# Editing a minibinder against a response regulator receiver protein

The target is a response regulator receiver protein from Desulfonatronospira.

Target sequence: MTTSQVLFISTEDHDEQVQNMLVDYGVQVTKISSMQELKEPETKGEYSIVFLDLDLPCVSNNSIYWLRKMTGQAWIIGLSSKRYHPELKESMRSDIFAVLGKPAHSRELQYCLHSLFDLQDG

Starting binder sequence: SKSKPEIMLEIFLQYVKKKVKKDPKDKNLKKLKKFIEKMLAKDLSDETLYETVRYVLKMLVEIEKANQ

Structure prediction before any mutation:
């Protein structure tokens, strides 16, 4: 039995509504504050979806490419206070599926999950 | 090759198509379906595709609110 894994990389504390939604959806959620924490054995592994705070200082085309590799080609959804990210042009084409504003509404996150997991089921 | 935001927009189209089949009288869902189809038919920049994905997501939330 495979349980879908969702990763949040953010310093913000708004997970409670999201955690409740994800528990109802039947996924496991891991939250870390920086990409560096993925090097730790307890967080290392494959993830289906990563919600990545693009405002974090370590975010770059190279670190996003590394992130996708380290997570087993997870689908990356960005969270951002900015509308444009010209410094992330490569990642925006190759690795990031969508960028949501901040704060992200739990229903917006839910629709991302529904769309992606529903497509996998057919 | 398709960019990731274009793939995401295609994923949202399939999701909306399924919802239209379940509620064929929801005019707002049908309008959203047609909007996504129109945008995918254009040759849009990645930045415009991201904005389109964000808009579709907001519209899904608004349609859900209107149906409650």

Every structure here, and every gain, loss or lack of change in binding, is a computed estimate rather than a measurement.

1. The first mutant changes L to F at position 57, in binder helix 3, where the leucine rests against the target's L100, E108, Y111 and C112. The edit is predicted to impair binding severely. No reliable bound arrangement emerges, perhaps because a rigid ring cannot fit the space that holds the leucine. The starting design remains the parent, the best design so far and the basis for the next mutant.

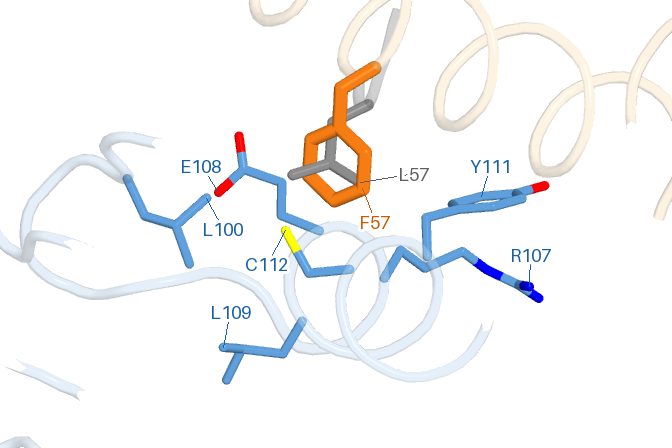
L to F at binder position 57 beside target L100, E108, Y111 and C112, with the old side chain gray, the new one orange and target residues blue. Dashes in these pictures mark polar contacts in a single prediction; a bond that most other predictions lack is treated as absent in the text.

2. Also in helix 3, the glutamate that grazes the target's R83 is changed, E to K at position 51. Predicted binding is essentially unchanged, and the parent stays. The lysine makes no lasting contact, suggesting that this peripheral site tolerates either charge.

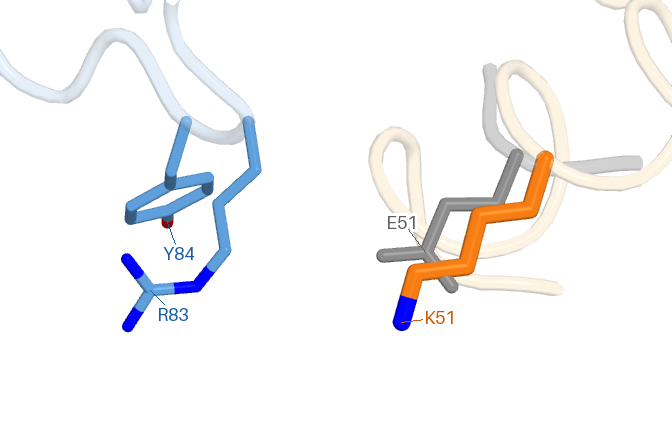
E to K at position 51, with target R83 and Y84.

3. The edit I to H at position 11 replaces a helix 1 residue lying against the target's W75, S115, L116 and L119. This mutant is predicted to improve binding and becomes the parent. The histidine retains W75 and L119, while the binder's M8 gains contact with target W75 and I77, although binder K18 loses its salt bridge to target D118. A flat, partly polar ring may let the helix settle more favorably.

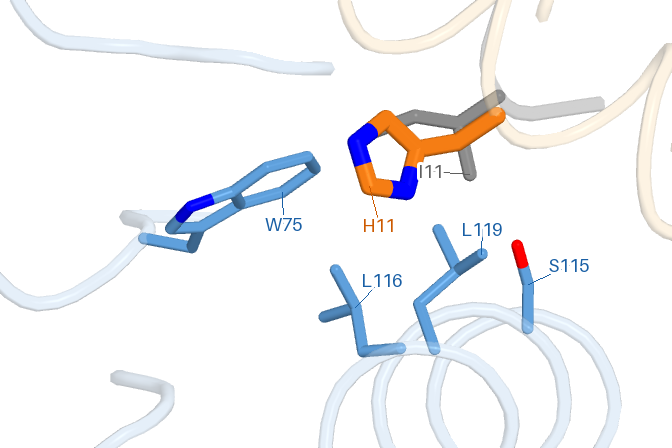
I to H at position 11, with target W75, S115, L116 and L119.

4. The binder's K4, in helix 1, lies along the target's R93 to F97 loop, making hydrogen bonds to its backbone, and sits near the like charge of target R68. Changing K to M at position 4 is predicted to impair binding greatly, so the parent is kept. Methionine removes the charge pairing and reaches target I96, but the hydrogen bond to S94 goes, as does the contact of binder M8 with target I77. In this parent, those losses may outweigh the gains.

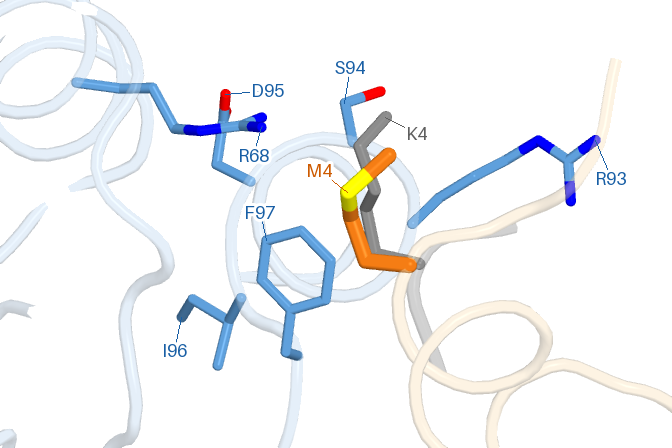
K to M at position 4, with target R68 and R93 to F97.

5. This mutant combines H to I at position 11, V to I at position 20 and E to D at position 64. The histidine touches target W75 and L119, the valine has no stable contact, and the glutamate forms a salt bridge with target R107 and a hydrogen bond with Y111. Together the edits are predicted to impair binding and are dropped. D64 keeps both bonds, I20 stays off the target, and I11 adds target S115 while binder M8 loses I77. Undoing the edit of mutant 3 is a plausible cause, though it is not isolated here.

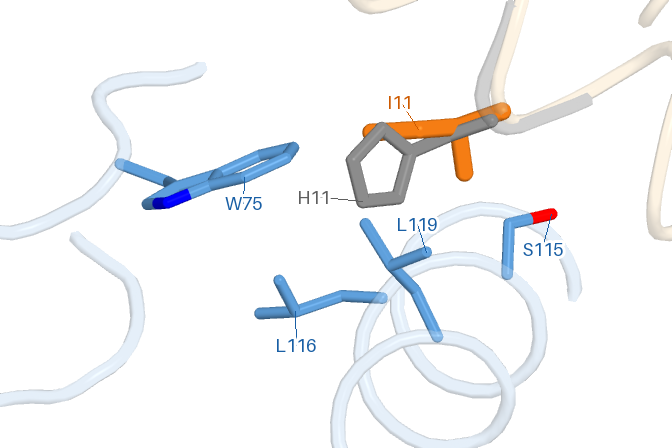
H to I at position 11, with target W75, S115, L116 and L119.

6. The lysine along the target's R93 to F97 loop is now changed to an aromatic residue, K to Y at position 4. A large impairment of binding is predicted, and the parent stands. Tyrosine keeps the S94 hydrogen bond and reaches I96, but loses the backbone bond to R93. The binder's S3, I7 and M8 also lose target R93, F97 and W75, respectively, suggesting that the ring displaces the start of helix 1.

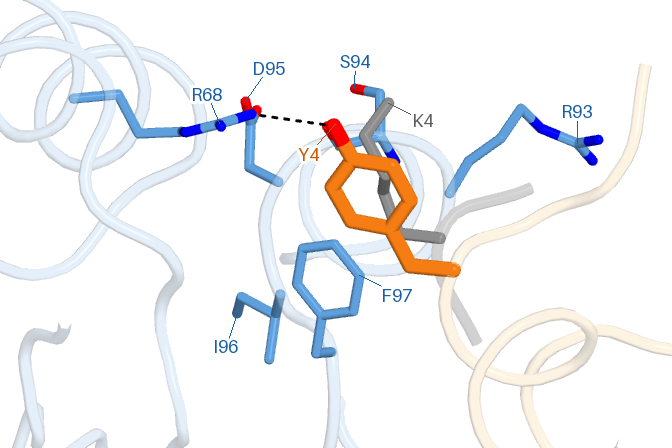
K to Y at position 4, with target R68 and R93 to F97.

7. Three edits come together: Y to V at position 15, D to N at position 46 and E to N at position 64. The tyrosine, in helix 1, lies on the target's Y111, H114 and S115, while the two acids in helix 3 pair with target R93 and R107. The combination is predicted to impair binding and is set aside. Valine no longer holds the target, and both asparagines make only glancing contact. Losing an aromatic surface and two salt bridges probably explains the result, but their shares cannot be separated.

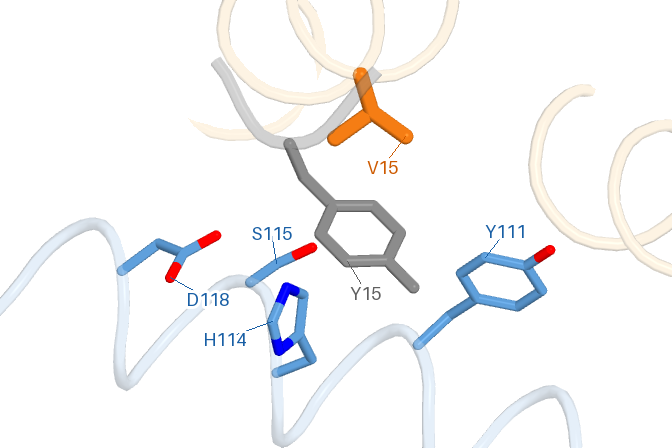
Y to V at position 15, with target Y111, H114, S115 and D118.

8. In helix 3, a valine that only brushes the target's A98 is changed, V to Q at position 53. The edit is predicted to improve binding and is carried forward. Glutamine lies against A98 and forms a hydrogen bond with the backbone of target F97. Its length and amide group probably let it satisfy a backbone group that valine cannot. Elsewhere, binder P5 gains contact with target R93, and the backbone of binder L60 bonds to target Y111.

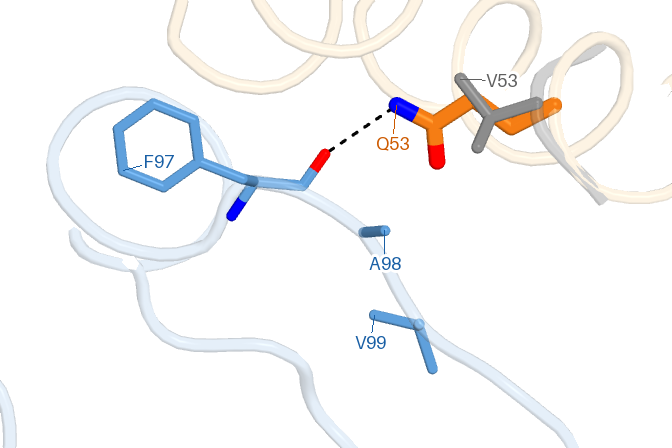
V to Q at position 53, with target F97, A98 and V99.

9. The next mutant carries S to D at position 1, K to M at position 4 and M to G at position 8. The serine's backbone bonds to target R93, the lysine follows the R93 to F97 loop, and the methionine, in helix 1, touches target W75, I77, F97 and C112. These edits are predicted to improve binding, and all three enter the parent. D1 and G8 make little contact, but M4 now reaches target W75 and I96, binder H11 meets F97, and binder F12 meets F97 and A98. Since M4 alone was unfavorable in an earlier parent, its effect seems to depend on context. Removing the side chain at position 8 may let its neighbors approach, though no single edit can be credited.

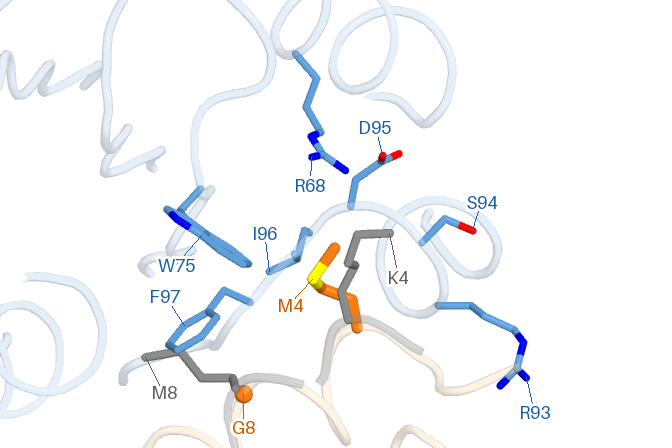
K to M at position 4 and M to G at position 8, with target R68, W75 and R93 to F97.

10. The new glycine, which just skims the target's F97, is changed next, G to L at position 8. This is predicted to impair binding sharply, and glycine is retained. Leucine touches target W75, F97, A98 and L116, but binder M4 loses W75 and I96, and binder P5 loses R93. Positions 4 and 8 lie a helical turn apart and may compete for space, so extra contacts at one come at the other's expense.

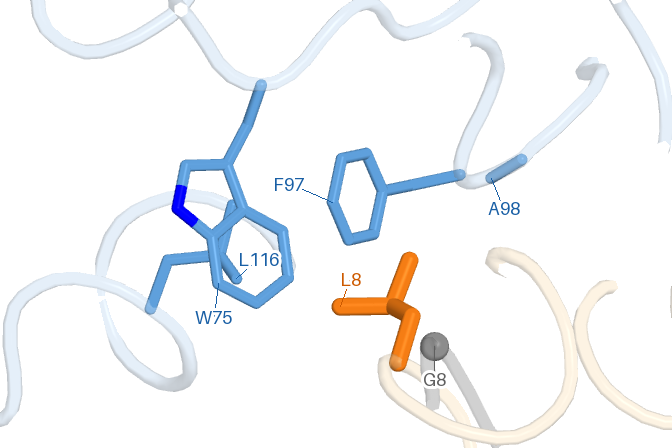
G to L at position 8, with target W75, F97, A98 and L116.

11. In the binder's opening loop, the serine resting on target R93 is changed, S to D at position 3. The mutant is predicted to impair binding severely and is discarded. It yields no dependable model of the complex. An acid beside an arginine might seem favorable, and the contacts do not explain the result.

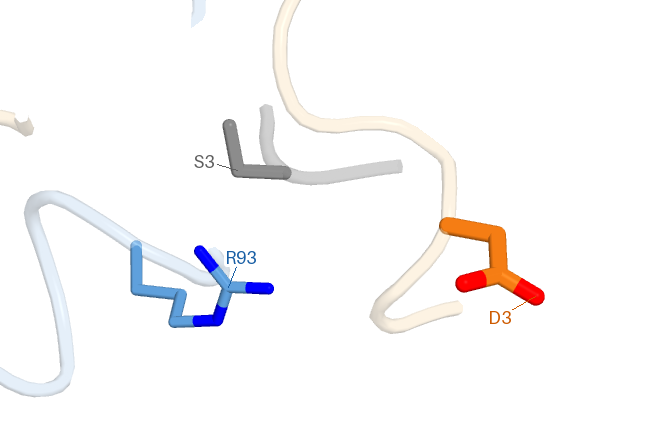
S to D at position 3 beside target R93, with the mutant overlaid on the parent's pose.

12. Helix 3 receives E to H at position 47, E to Q at position 51 and L to K at position 57. In this parent, E47 touches target Y84, E51 forms a salt bridge with R83, and L57 lies on Y111. The prediction is that binding is greatly impaired, so none is kept. H47 and Q51 make only marginal contact, while K57 leaves Y111 for L100 and E108. Placing a charge in a largely nonpolar site may be costly, but the other edits could contribute.

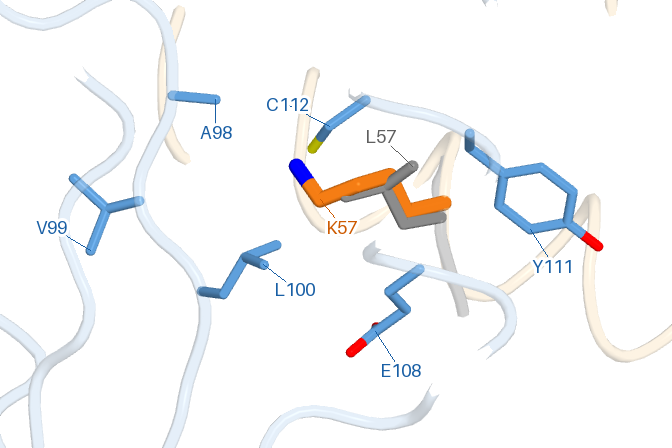
L to K at position 57, with target A98 to L100, E108, Y111 and C112.

13. The edit E to K at position 64 reverses the charge of the residue bonded to the target's R107 and Y111. Binding is predicted to stay about the same, as does the parent. Lysine loses both bonds and lies against the similarly charged R107. These interactions therefore seem to contribute little, perhaps because water competes for them at the end of the helix.

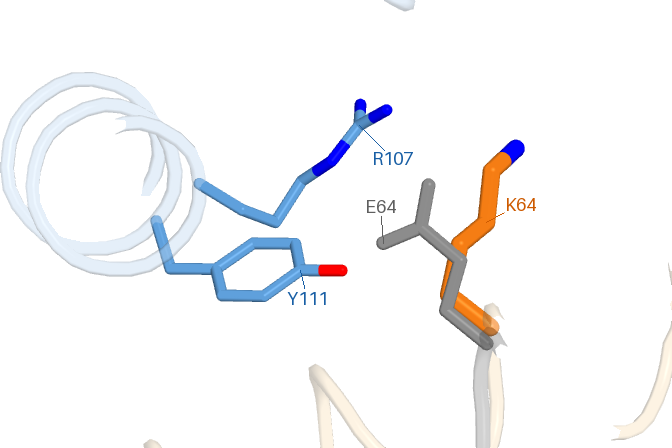
E to K at position 64, with target R107 and Y111.

14. Near the start of helix 1, the proline against target R93 is changed, P to A at position 5. This edit is predicted to impair binding, and proline stays. Alanine loses R93 and only grazes target M92 and I96. The proline ring may both supply contact and steady the first helical turn.

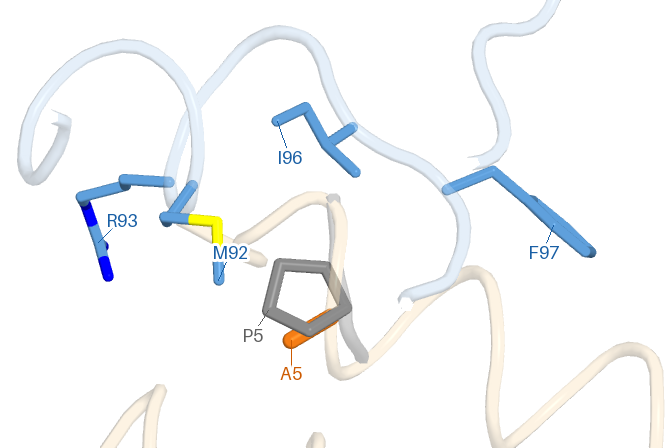
P to A at position 5, with target M92, R93, I96 and F97.

15. This mutant has P to S at position 5, F to A at position 12 and Y to R at position 50. The proline touches target R93, and the phenylalanine, in helix 1, touches F97, A98, C112 and S115. The tyrosine, in helix 3, covers target M92, I96, A98 and V99 and forms hydrogen bonds with the backbones of M92 and I96. The set is predicted to impair binding strongly and is not adopted. S5 makes scant contact, A12 shifts to target Y111, and R50 adds a backbone bond to F97 but packs only against M92. The added bonding apparently cannot offset the combined loss of three rings.

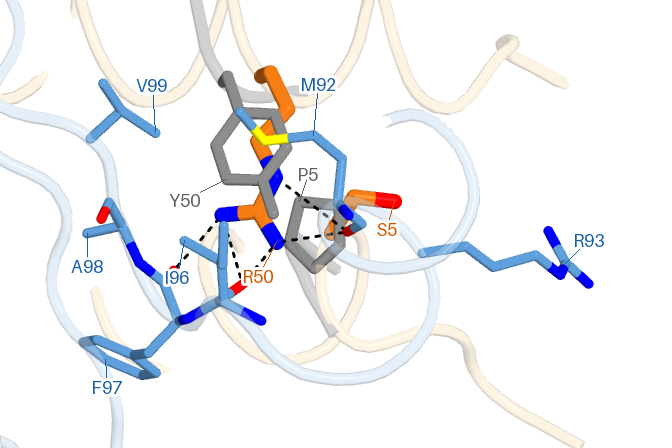
Y to R at position 50 and P to S at position 5, with target M92, R93 and I96 to V99.

16. The phenylalanine among the target's F97, A98, C112 and S115 is now changed alone, F to H at position 12. Binding is predicted to be impaired, leaving the parent in place. Histidine gains a hydrogen bond to S115 but loses A98. This mostly nonpolar patch probably suits the larger, more hydrophobic ring.

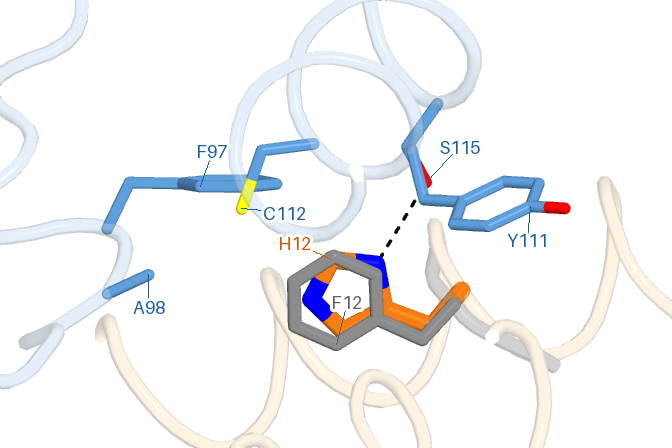
F to H at position 12, with target F97, A98, Y111, C112 and S115.

17. In helix 3, the arginine near the like charge of target R83 is changed, R to K at position 54. No appreciable change in binding is predicted, and the parent is retained. Lysine moves away from R83 and touches target V99, suggesting that either long, basic side chain is acceptable.

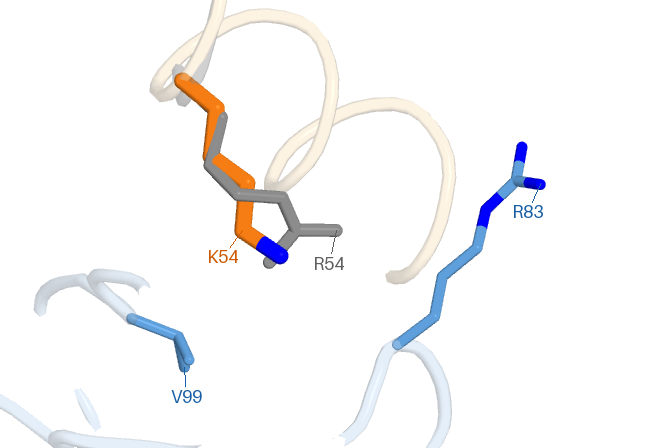
R to K at position 54, with target R83 and V99.

18. The edit Y to K at position 50 replaces the ring that spans target M92, I96, A98 and V99. It is predicted to impair binding, so tyrosine remains. Lysine touches only M92 and makes neither backbone hydrogen bond. A flexible chain seems a poor substitute for a broad ring with a well-placed hydroxyl.

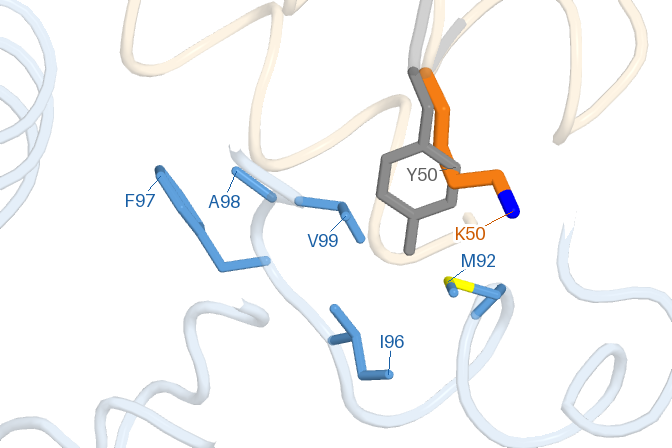
Y to K at position 50, with target M92 and I96 to V99.

19. The same tyrosine, with its bonds to the backbones of target M92 and I96, is changed to a small nonpolar residue, Y to V at position 50. The mutant is predicted to impair binding and is not kept. Valine touches only V99 and loses both bonds. Hydrophobicity alone appears insufficient without the tyrosine's reach and hydroxyl group.

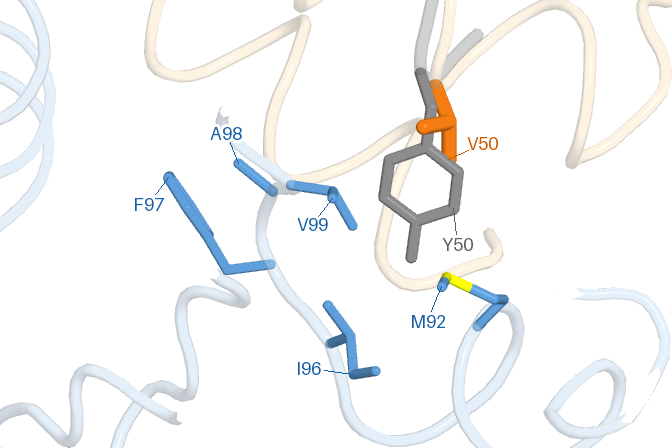
Y to V at position 50, with target M92 and I96 to V99.

The best design overall is mutant 9, which differs from the start by D1, M4, G8, H11 and Q53. Its interface is modelled with confidence, and it is predicted to bind far better than the starting design.

Final binder sequence: DKSMPEIGLEHFLQYVKKKVKKDPKDKNLKKLKKFIEKMLAKDLSDETLYETQRYVLKMLVEIEKANQ

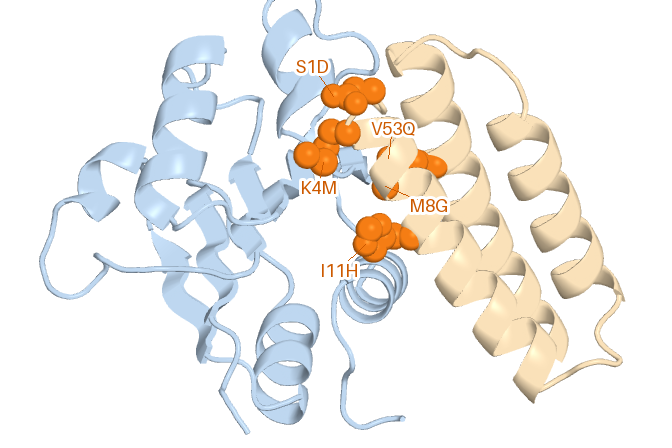
The final complex, with the target pale blue, the binder pale orange and side chains that differ from the start as orange spheres.

The predictions favor a binder that covers the target's M92 to V99 stretch with nonpolar surface while forming hydrogen bonds to its backbone. In helix 3, tyrosine at position 50 and glutamine at position 53 serve this purpose, and leucine at position 57 sits against target Y111. In helix 1, the favored residues are histidine at position 11 and hydrophobic phenylalanine at position 12, both against target F97 and S115, along with methionine at position 4 when glycine at position 8 leaves room. S3 and P5 are preferred beside target R93. Binder Y15 and D46 also appear worth keeping, although they were changed only in combination.

The predictions disfavor bulky additions at positions 8 and 57, tyrosine at position 4, aspartate at position 3, and loss of the rings at positions 5, 12 and 50. They are more tolerant at binder positions 51, 54 and 64, each of which accepts lysine, suggesting that close fit and backbone hydrogen bonds matter more to this target than peripheral salt bridges.